Researcher: A methionine in one of the target's loops lies against both the second and third helices of our minibinder. The target is a Type VI secretion protein from Enterobacteriaceae.

Target sequence: MKTLHLDLRAREGVNNNAKGASLATVVRIYQLKDRQAFDNTDYPSLFAGDGQALQADRVAEKDVRLRPGESVTVDMPMETSAQFVAVAAMFIDPDLTQNSWRLVLTRDELDPARPRIIEASQNQLTLHPFKEK

Starting binder: SLAFYRAFAKMAAGLSAQSLRKLFVKLQKLYKTASDEDKDYFMVLFDIVYDAIEDAEKREEAAENNQ

Backbone model:
Amino acid sequence: MKTLHLDLRAREGVNNNAKGASLATVVRIYQLKDRQAFDNTDYPSLFAGDGQALQADRVAEKDVRLRPGESVTVDMPMETSAQFVAVAAMFIDPDLTQNSWRLVLTRDELDPARPRIIEASQNQLTLHPFKEK
Amino acid sequence: SLAFYRAFAKMAAGLSAQSLRKLFVKLQKLYKTASDEDKDYFMVLFDIVYDAIEDAEKREEAAENNQ
């Protein structure tokens, strides 16, 4: 059985407007059957919508509060029908052109013994290299 | 002012998680066009709303478990 095992790491400068202090953010984690609806849902619809956009694909969901300089471990069973893990941060000033507020992992990119490390810095989410697996 | 922030927090505490996420997005729209001086004001409001969302989600999860 695969396990969804993530290490969410916030830099001290997470979720800022490039001029001010950092804020804690909310990171949402989805387990999905398919990624296409997620990839096609914009930021306001994802967070402020009623969840209908992802209804067909979403098999599990978890929100995590992530504070500047904090690391949080996420450990949950990987649902058998889930083929993707989607991660999205509710940044105050997201880059909606590059969409660095979100990323997607395939089921095969997960390792129950070696958590995947996702770093939140400024307004960006970054997956640490595959080699740590 | 402090009185305004307290009133805003009290209003936010009465909202559902979904209503708070809608409020957050509305604040983001206002924030985007705000002056640099006013943007610091919005940072306080965002922090209040993030806390309120977390509290509302806990409240709603507890209520669901009691049914």

What surrounds that methionine?

Modeller: The target's Met90 shares its loop with Ile92. Nearby are a stretch from Leu23 to Val26, a helix bearing Tyr43, Pro44, Phe47 and Ala48, and a strand carrying Asp63 and Arg65. Every structure here, and every gain, loss or tie, is a computational estimate rather than a measurement. Each mutant is compared with the incumbent, the best binder so far.

Researcher: What does Phe46Trp + Tyr50Thr do, in the binder's third helix?

Modeller: Predicted binding is greatly reduced, and the mutant has no reliable pose. Originally, Phe46 rests on the target's Ile92. Tyr50 lies across target residues Leu23 to Val26, Arg65 and Ile92, and hydrogen-bonds to Asn15 and the Met90 backbone. Threonine probably cannot span that surface, though the bulkier tryptophan could also contribute.

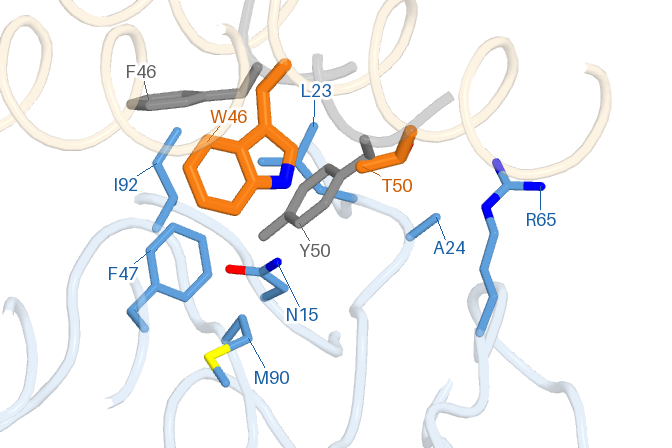
Phe46Trp + Tyr50Thr near the target's Leu23, Met90 and Ile92, with old side chains gray, new ones orange and target residues blue. Only one of the repeated predictions is pictured each time, with dashes for its possible hydrogen bonds; only those that persist from model to model count as bonds in the text.

Researcher: And Tyr50Glu by itself?

Modeller: It is expected to hurt badly, with no dependable placement of the binder. Glutamate removes the ring and brings a charge to a largely nonpolar patch, where shedding water is likely to be costly.

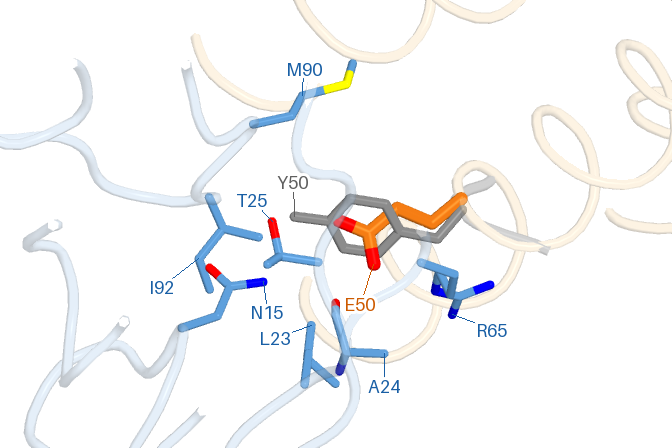
Tyr50Glu overlaid on the incumbent's pose, by the target's Asn15, Leu23 and Met90.

Researcher: How about Lys22Leu + Tyr50Gln?

Modeller: That pair is computed to be very unfavorable. In the second helix, Leu22 touches the target's Ala48 just as lysine does. Gln50, however, trades all of tyrosine's contacts for a hydrogen bond to the target's Ala24 backbone, and the binder's Arg21 and Ile53 leave Met90. The missing ring seems the likelier cause.

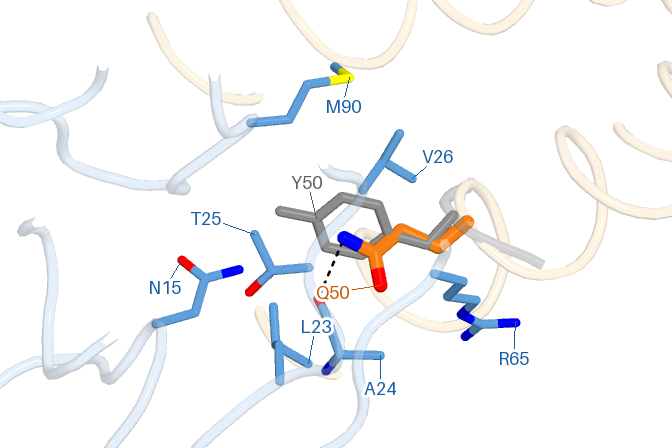
Tyr50Gln beside the target's Ala24, Val26 and Met90.

Researcher: What happens with Lys22Ile + Phe24Asp?

Modeller: Predicted binding falls sharply, and no pose can be trusted. The binder's Phe24 normally covers the target's Met90 and Ile92, and a small charged aspartate would be a poor partner for those greasy side chains. Its effect cannot be separated from that of Ile22.

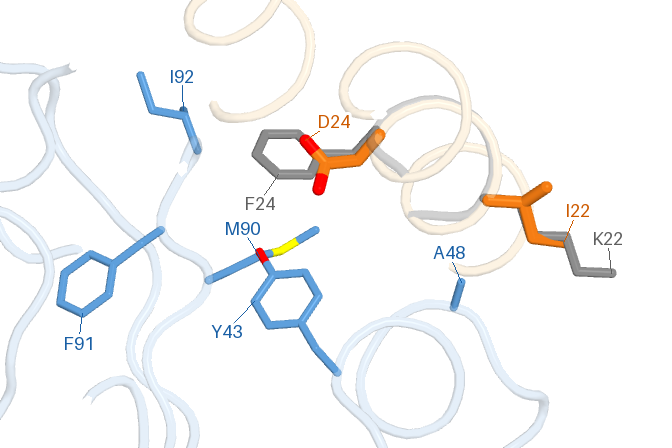
Lys22Ile + Phe24Asp overlaid on the incumbent's pose, near the target's Ala48, Met90 and Ile92.

Researcher: Met43Phe + Tyr50Lys?

Modeller: This is expected to hurt a great deal, leaving the binder's position uncertain. The binder's flexible Met43 fits among the target's Asn17, Ala21, Leu23 and Ile92, where a rigid ring might not. Lys50 lacks tyrosine's flat face and would bring positive charge near the target's Arg65. Either could be responsible.

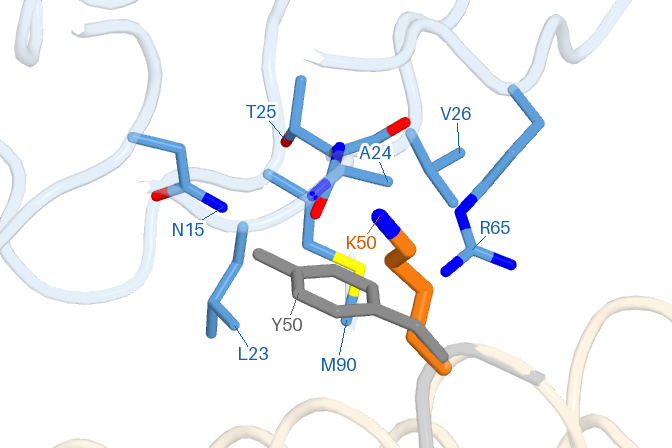
Tyr50Lys overlaid on the incumbent's pose, by the target's Leu23, Arg65 and Met90.

Researcher: How does Asp47Tyr + Tyr50Glu fare?

Modeller: The combination is computed to be strongly unfavorable. The binder's Asp47 rests on the target's Leu23, whereas Tyr47 only grazes Leu23 and Arg65. Glu50 merely brushes part of the surface that tyrosine covers. A ring one helical turn away apparently cannot stand in for the original.

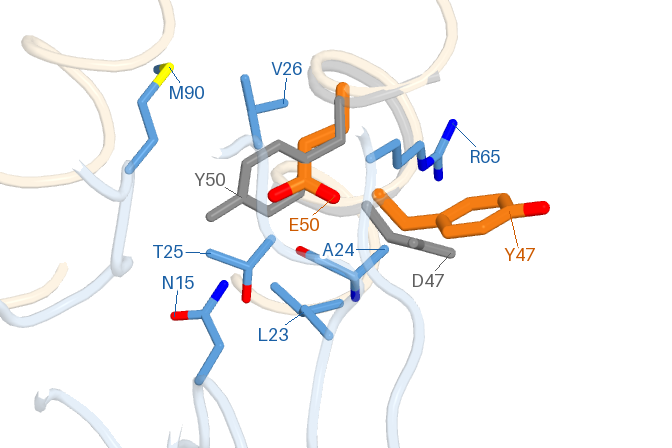
Asp47Tyr + Tyr50Glu near the target's Leu23, Ala24 and Arg65.

Researcher: What about Tyr50His + Glu57Asn?

Modeller: Predicted binding is reduced. His50 still lies on the target's Leu23 and Ala24 and bonds to the Ala24 backbone, but it no longer reaches Val26, Met90 or Asn15. Asn57 replaces a like-charge encounter with the target's Asp63 by a hydrogen bond. That looks helpful, so I suspect the smaller ring accounts for the loss.

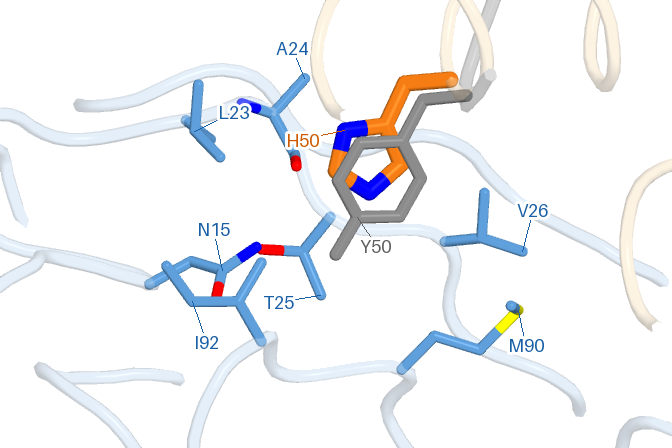
Tyr50His against the target's Leu23, Ala24 and Met90.

Researcher: In the second helix, what does Arg21Gln + Val25Gln give?

Modeller: A large drop in predicted binding, without a credible pose. The binder's Arg21 sits near the target's like-charged Arg28, but it also lies against Phe47 and Met90 and bonds to the Phe47 backbone. The binder's Val25 provides a nonpolar contact with the target's Pro44 and Ala48. Glutamines may serve neither role.

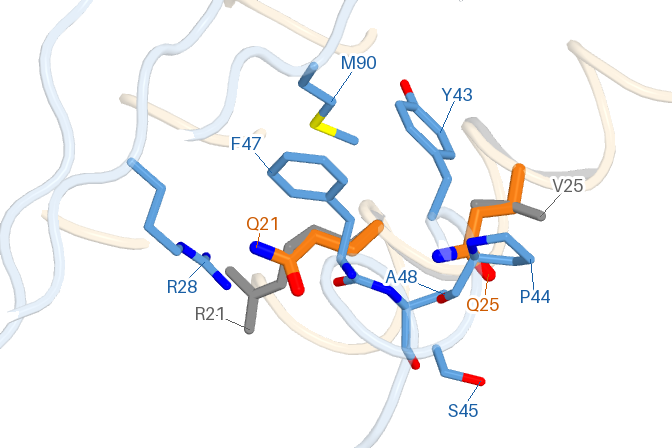
Arg21Gln + Val25Gln overlaid on the incumbent's pose, near the target's Arg28, Pro44 and Phe47.

Researcher: And Tyr50Phe alone?

Modeller: It is expected to hurt. The ring still covers the target's Ala24 to Val26 and touches Met90, but the hydrogen bonds to Asn15 and the Met90 backbone go with the hydroxyl. The binder's Arg21 and Gln28 also lose hydrogen bonds, so the cost may be spread across the interface.

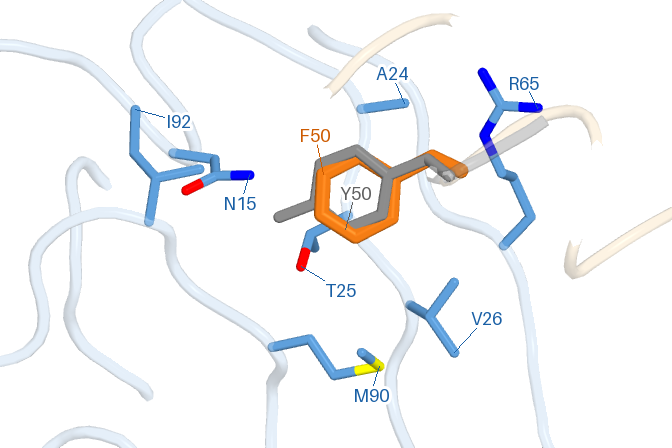
Tyr50Phe beside the target's Asn15, Val26 and Met90.

Researcher: What is the result for Arg21Gln + Tyr31Phe?

Modeller: It is computed to be highly unfavorable, with no settled binding mode. Arginine's long reach to the target's Phe47 and Met90 is given up, along with the hydroxyl of Tyr31, a residue that lies against the target's Asp93. Arg21Gln is common to this mutant and the one with Val25Gln, which casts suspicion on it without isolating it.

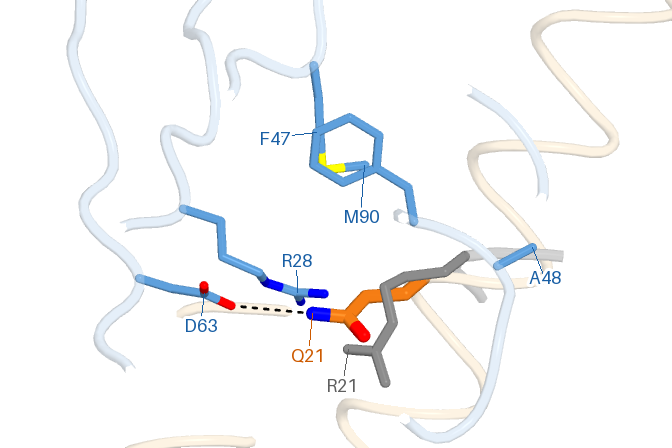
Arg21Gln near the target's Arg28, Phe47 and Met90.

Researcher: How about Phe24His + Gln28Val?

Modeller: Predicted binding is improved, and this mutant becomes the incumbent. His24 keeps phenylalanine's contact with the target's Met90 and, while leaving Ile92, adds hydrogen bonds to Tyr43 and the Met90 backbone. Val28 gives up glutamine's bonds to the target's Tyr43 and the Phe91 and Ile92 backbone, resting on Tyr43 and Ile92 instead. The two positions seem to swap polar and nonpolar jobs, so the credit belongs to the pair.

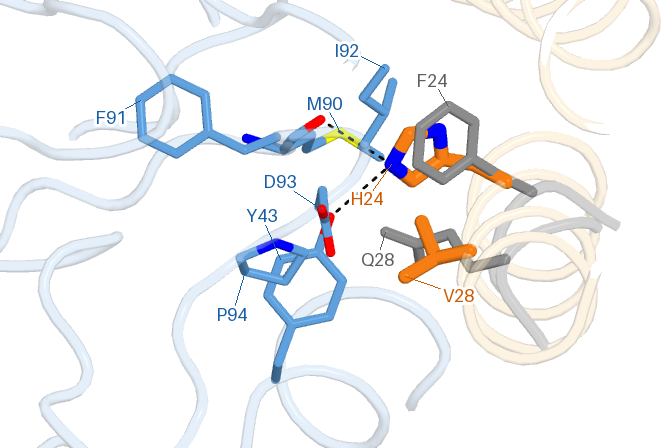
Phe24His + Gln28Val by the target's Tyr43, Met90 and Ile92.

Researcher: On that background, what does Asp51Glu + Asp55Asn do?

Modeller: It is expected to help, and both mutations are carried forward. Asp51 forms a salt bridge with the target's Arg65, whereas the longer Glu51 lies against it. The binder's Asp47 loses its bridge to Arg65 too, and position 55 has no lasting target contact before or after. These contacts do not explain the gain.

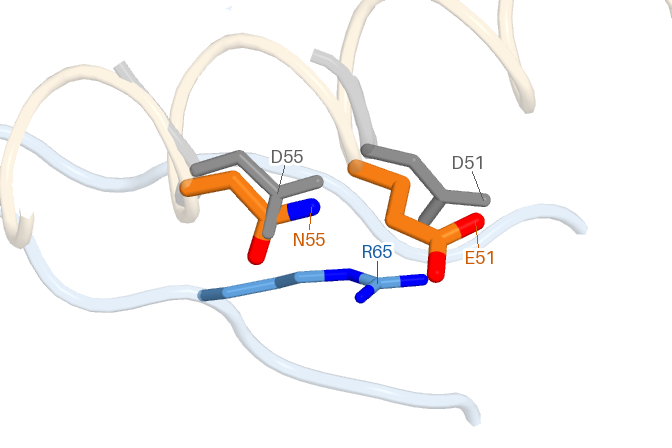
Asp51Glu + Asp55Asn with the target's Arg65.

Researcher: And Asp47Glu?

Modeller: Predicted binding drops steeply, and the binder has no convincing pose. The incumbent's Asp47 only skims the target's Leu23 and Arg65, so its contacts offer little reason why a slightly longer acid should matter so much.

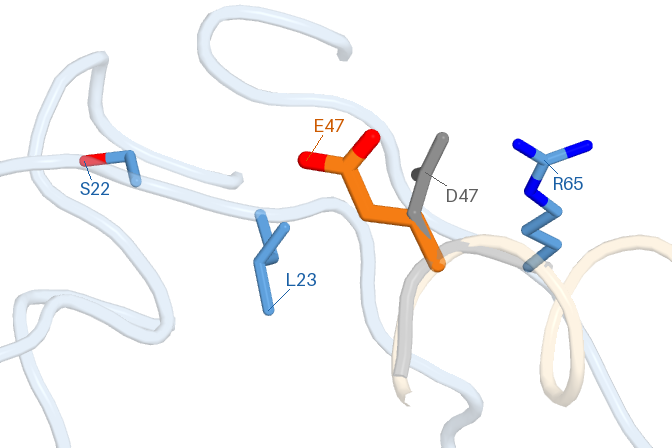
Asp47Glu overlaid on the incumbent's pose, near the target's Ser22, Leu23 and Arg65.

Researcher: What about Glu57Ser, further along that helix?

Modeller: This is computed to be favorable, and it joins the incumbent. Glu57 presses a negative charge against the target's Asp63, while serine is neutral and hydrogen-bonds to it, plausibly turning repulsion into attraction. The binder's Ile53 now reaches Asp63 as well, and its Glu61 forms a salt bridge with the target's Lys62.

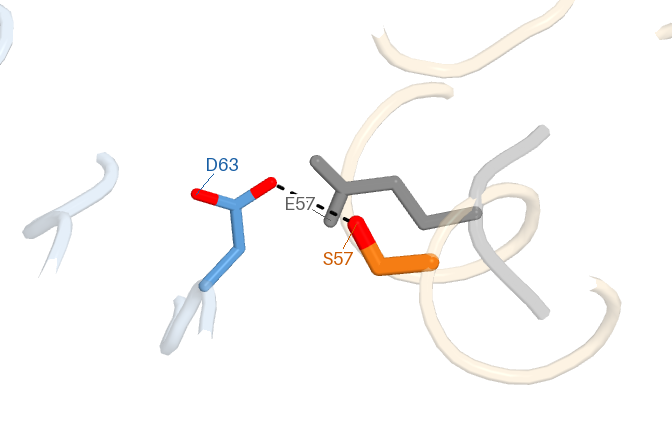
Glu57Ser beside the target's Asp63.

Researcher: How does Tyr31Phe + Tyr50Glu come out?

Modeller: Predicted binding is far weaker, and no pose is dependable. The incumbent's Tyr31 now rests on the target's Ile92, which phenylalanine might also do. Tyr50Glu is very damaging alone in the starting binder, so losing the ring over the target's Leu23 to Val26 is probably explanation enough.

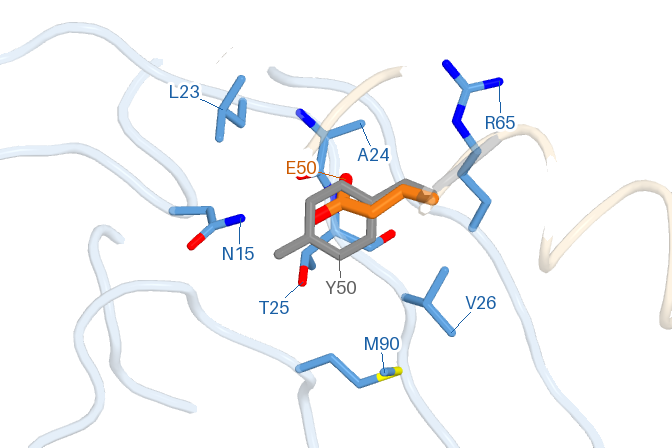
Tyr50Glu overlaid on the incumbent's pose, by the target's Leu23, Val26 and Met90.

Researcher: Val25Leu + Glu54Lys?

Modeller: Together they are expected to hurt severely. Val25 nestles against the target's Pro44, Phe47 and Ala48. The larger leucine exchanges Phe47 for Tyr43, and the neighboring His24 loses its bond to the Met90 backbone. Lys54 replaces a salt bridge to the target's Arg65 with a like charge, although the binder's Glu51 picks up a bridge there. Crowding and repulsion could both contribute.

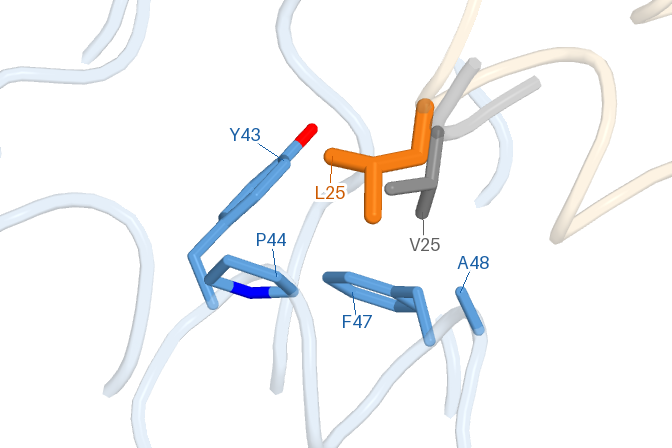
Val25Leu among the target's Tyr43, Pro44, Phe47 and Ala48.

Researcher: What does Tyr50Phe do in the present incumbent?

Modeller: Predicted binding is essentially unchanged, so tyrosine stays. Phenylalanine again lacks the bonds to the target's Asn15 and Met90 backbone, but it covers Ala24 to Val26, Met90 and Ile92. The same mutation is unfavorable in the starting binder, so the hydroxyl's value seems to depend on context. Perhaps His24, which also bonds to the Met90 backbone, makes it dispensable.

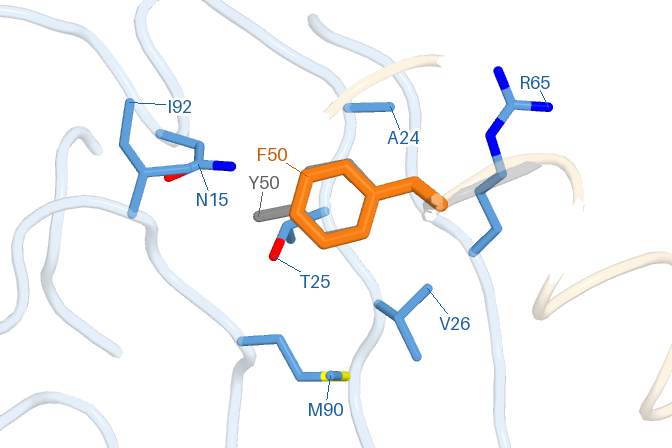
Tyr50Phe against the target's Ala24, Val26, Met90 and Ile92.

Researcher: Which design is best overall?

Modeller: The one carrying Phe24His + Gln28Val + Asp51Glu + Asp55Asn + Glu57Ser. Its predicted binding is greatly improved over the start, and its interface is modelled with confidence.

Final binder: SLAFYRAFAKMAAGLSAQSLRKLHVKLVKLYKTASDEDKDYFMVLFDIVYEAIENASKREEAAENNQ

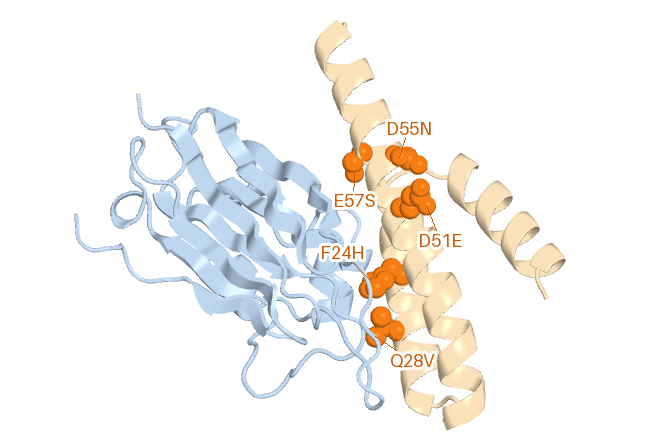
The whole final complex, with the target pale blue, the binder pale orange and side chains that differ from the start as orange spheres.

Researcher: So what does this target want from a binder?

Modeller: The predictions favor a large aromatic ring at binder position 50, lying over the target's Ala24 to Val26 beside Met90. Tyrosine suits it throughout, and phenylalanine matches it only in the improved background. Around it, the binder's Met43, Phe46 and Ile53 supply nonpolar cover for the target's Leu23, Ile92 and Met90.

In the second helix, they favor His24, bonding to the target's Tyr43 and Met90 backbone, in company with Val28, although that valine has no steady contact in the final model. Arg21 and the compact Val25 are worth keeping, on evidence from double mutants only. Along the charged strand, the preference is for acidic binder residues at 51 and 54 by the target's Arg65, and a small neutral hydrogen-bonder at 57 facing Asp63.

They argue against small, polar or charged replacements at binder position 50, lengthening Asp47, and an acid opposite the target's Asp63. Less certainly, they also disfavor aspartate at binder position 24 and lysine at 54.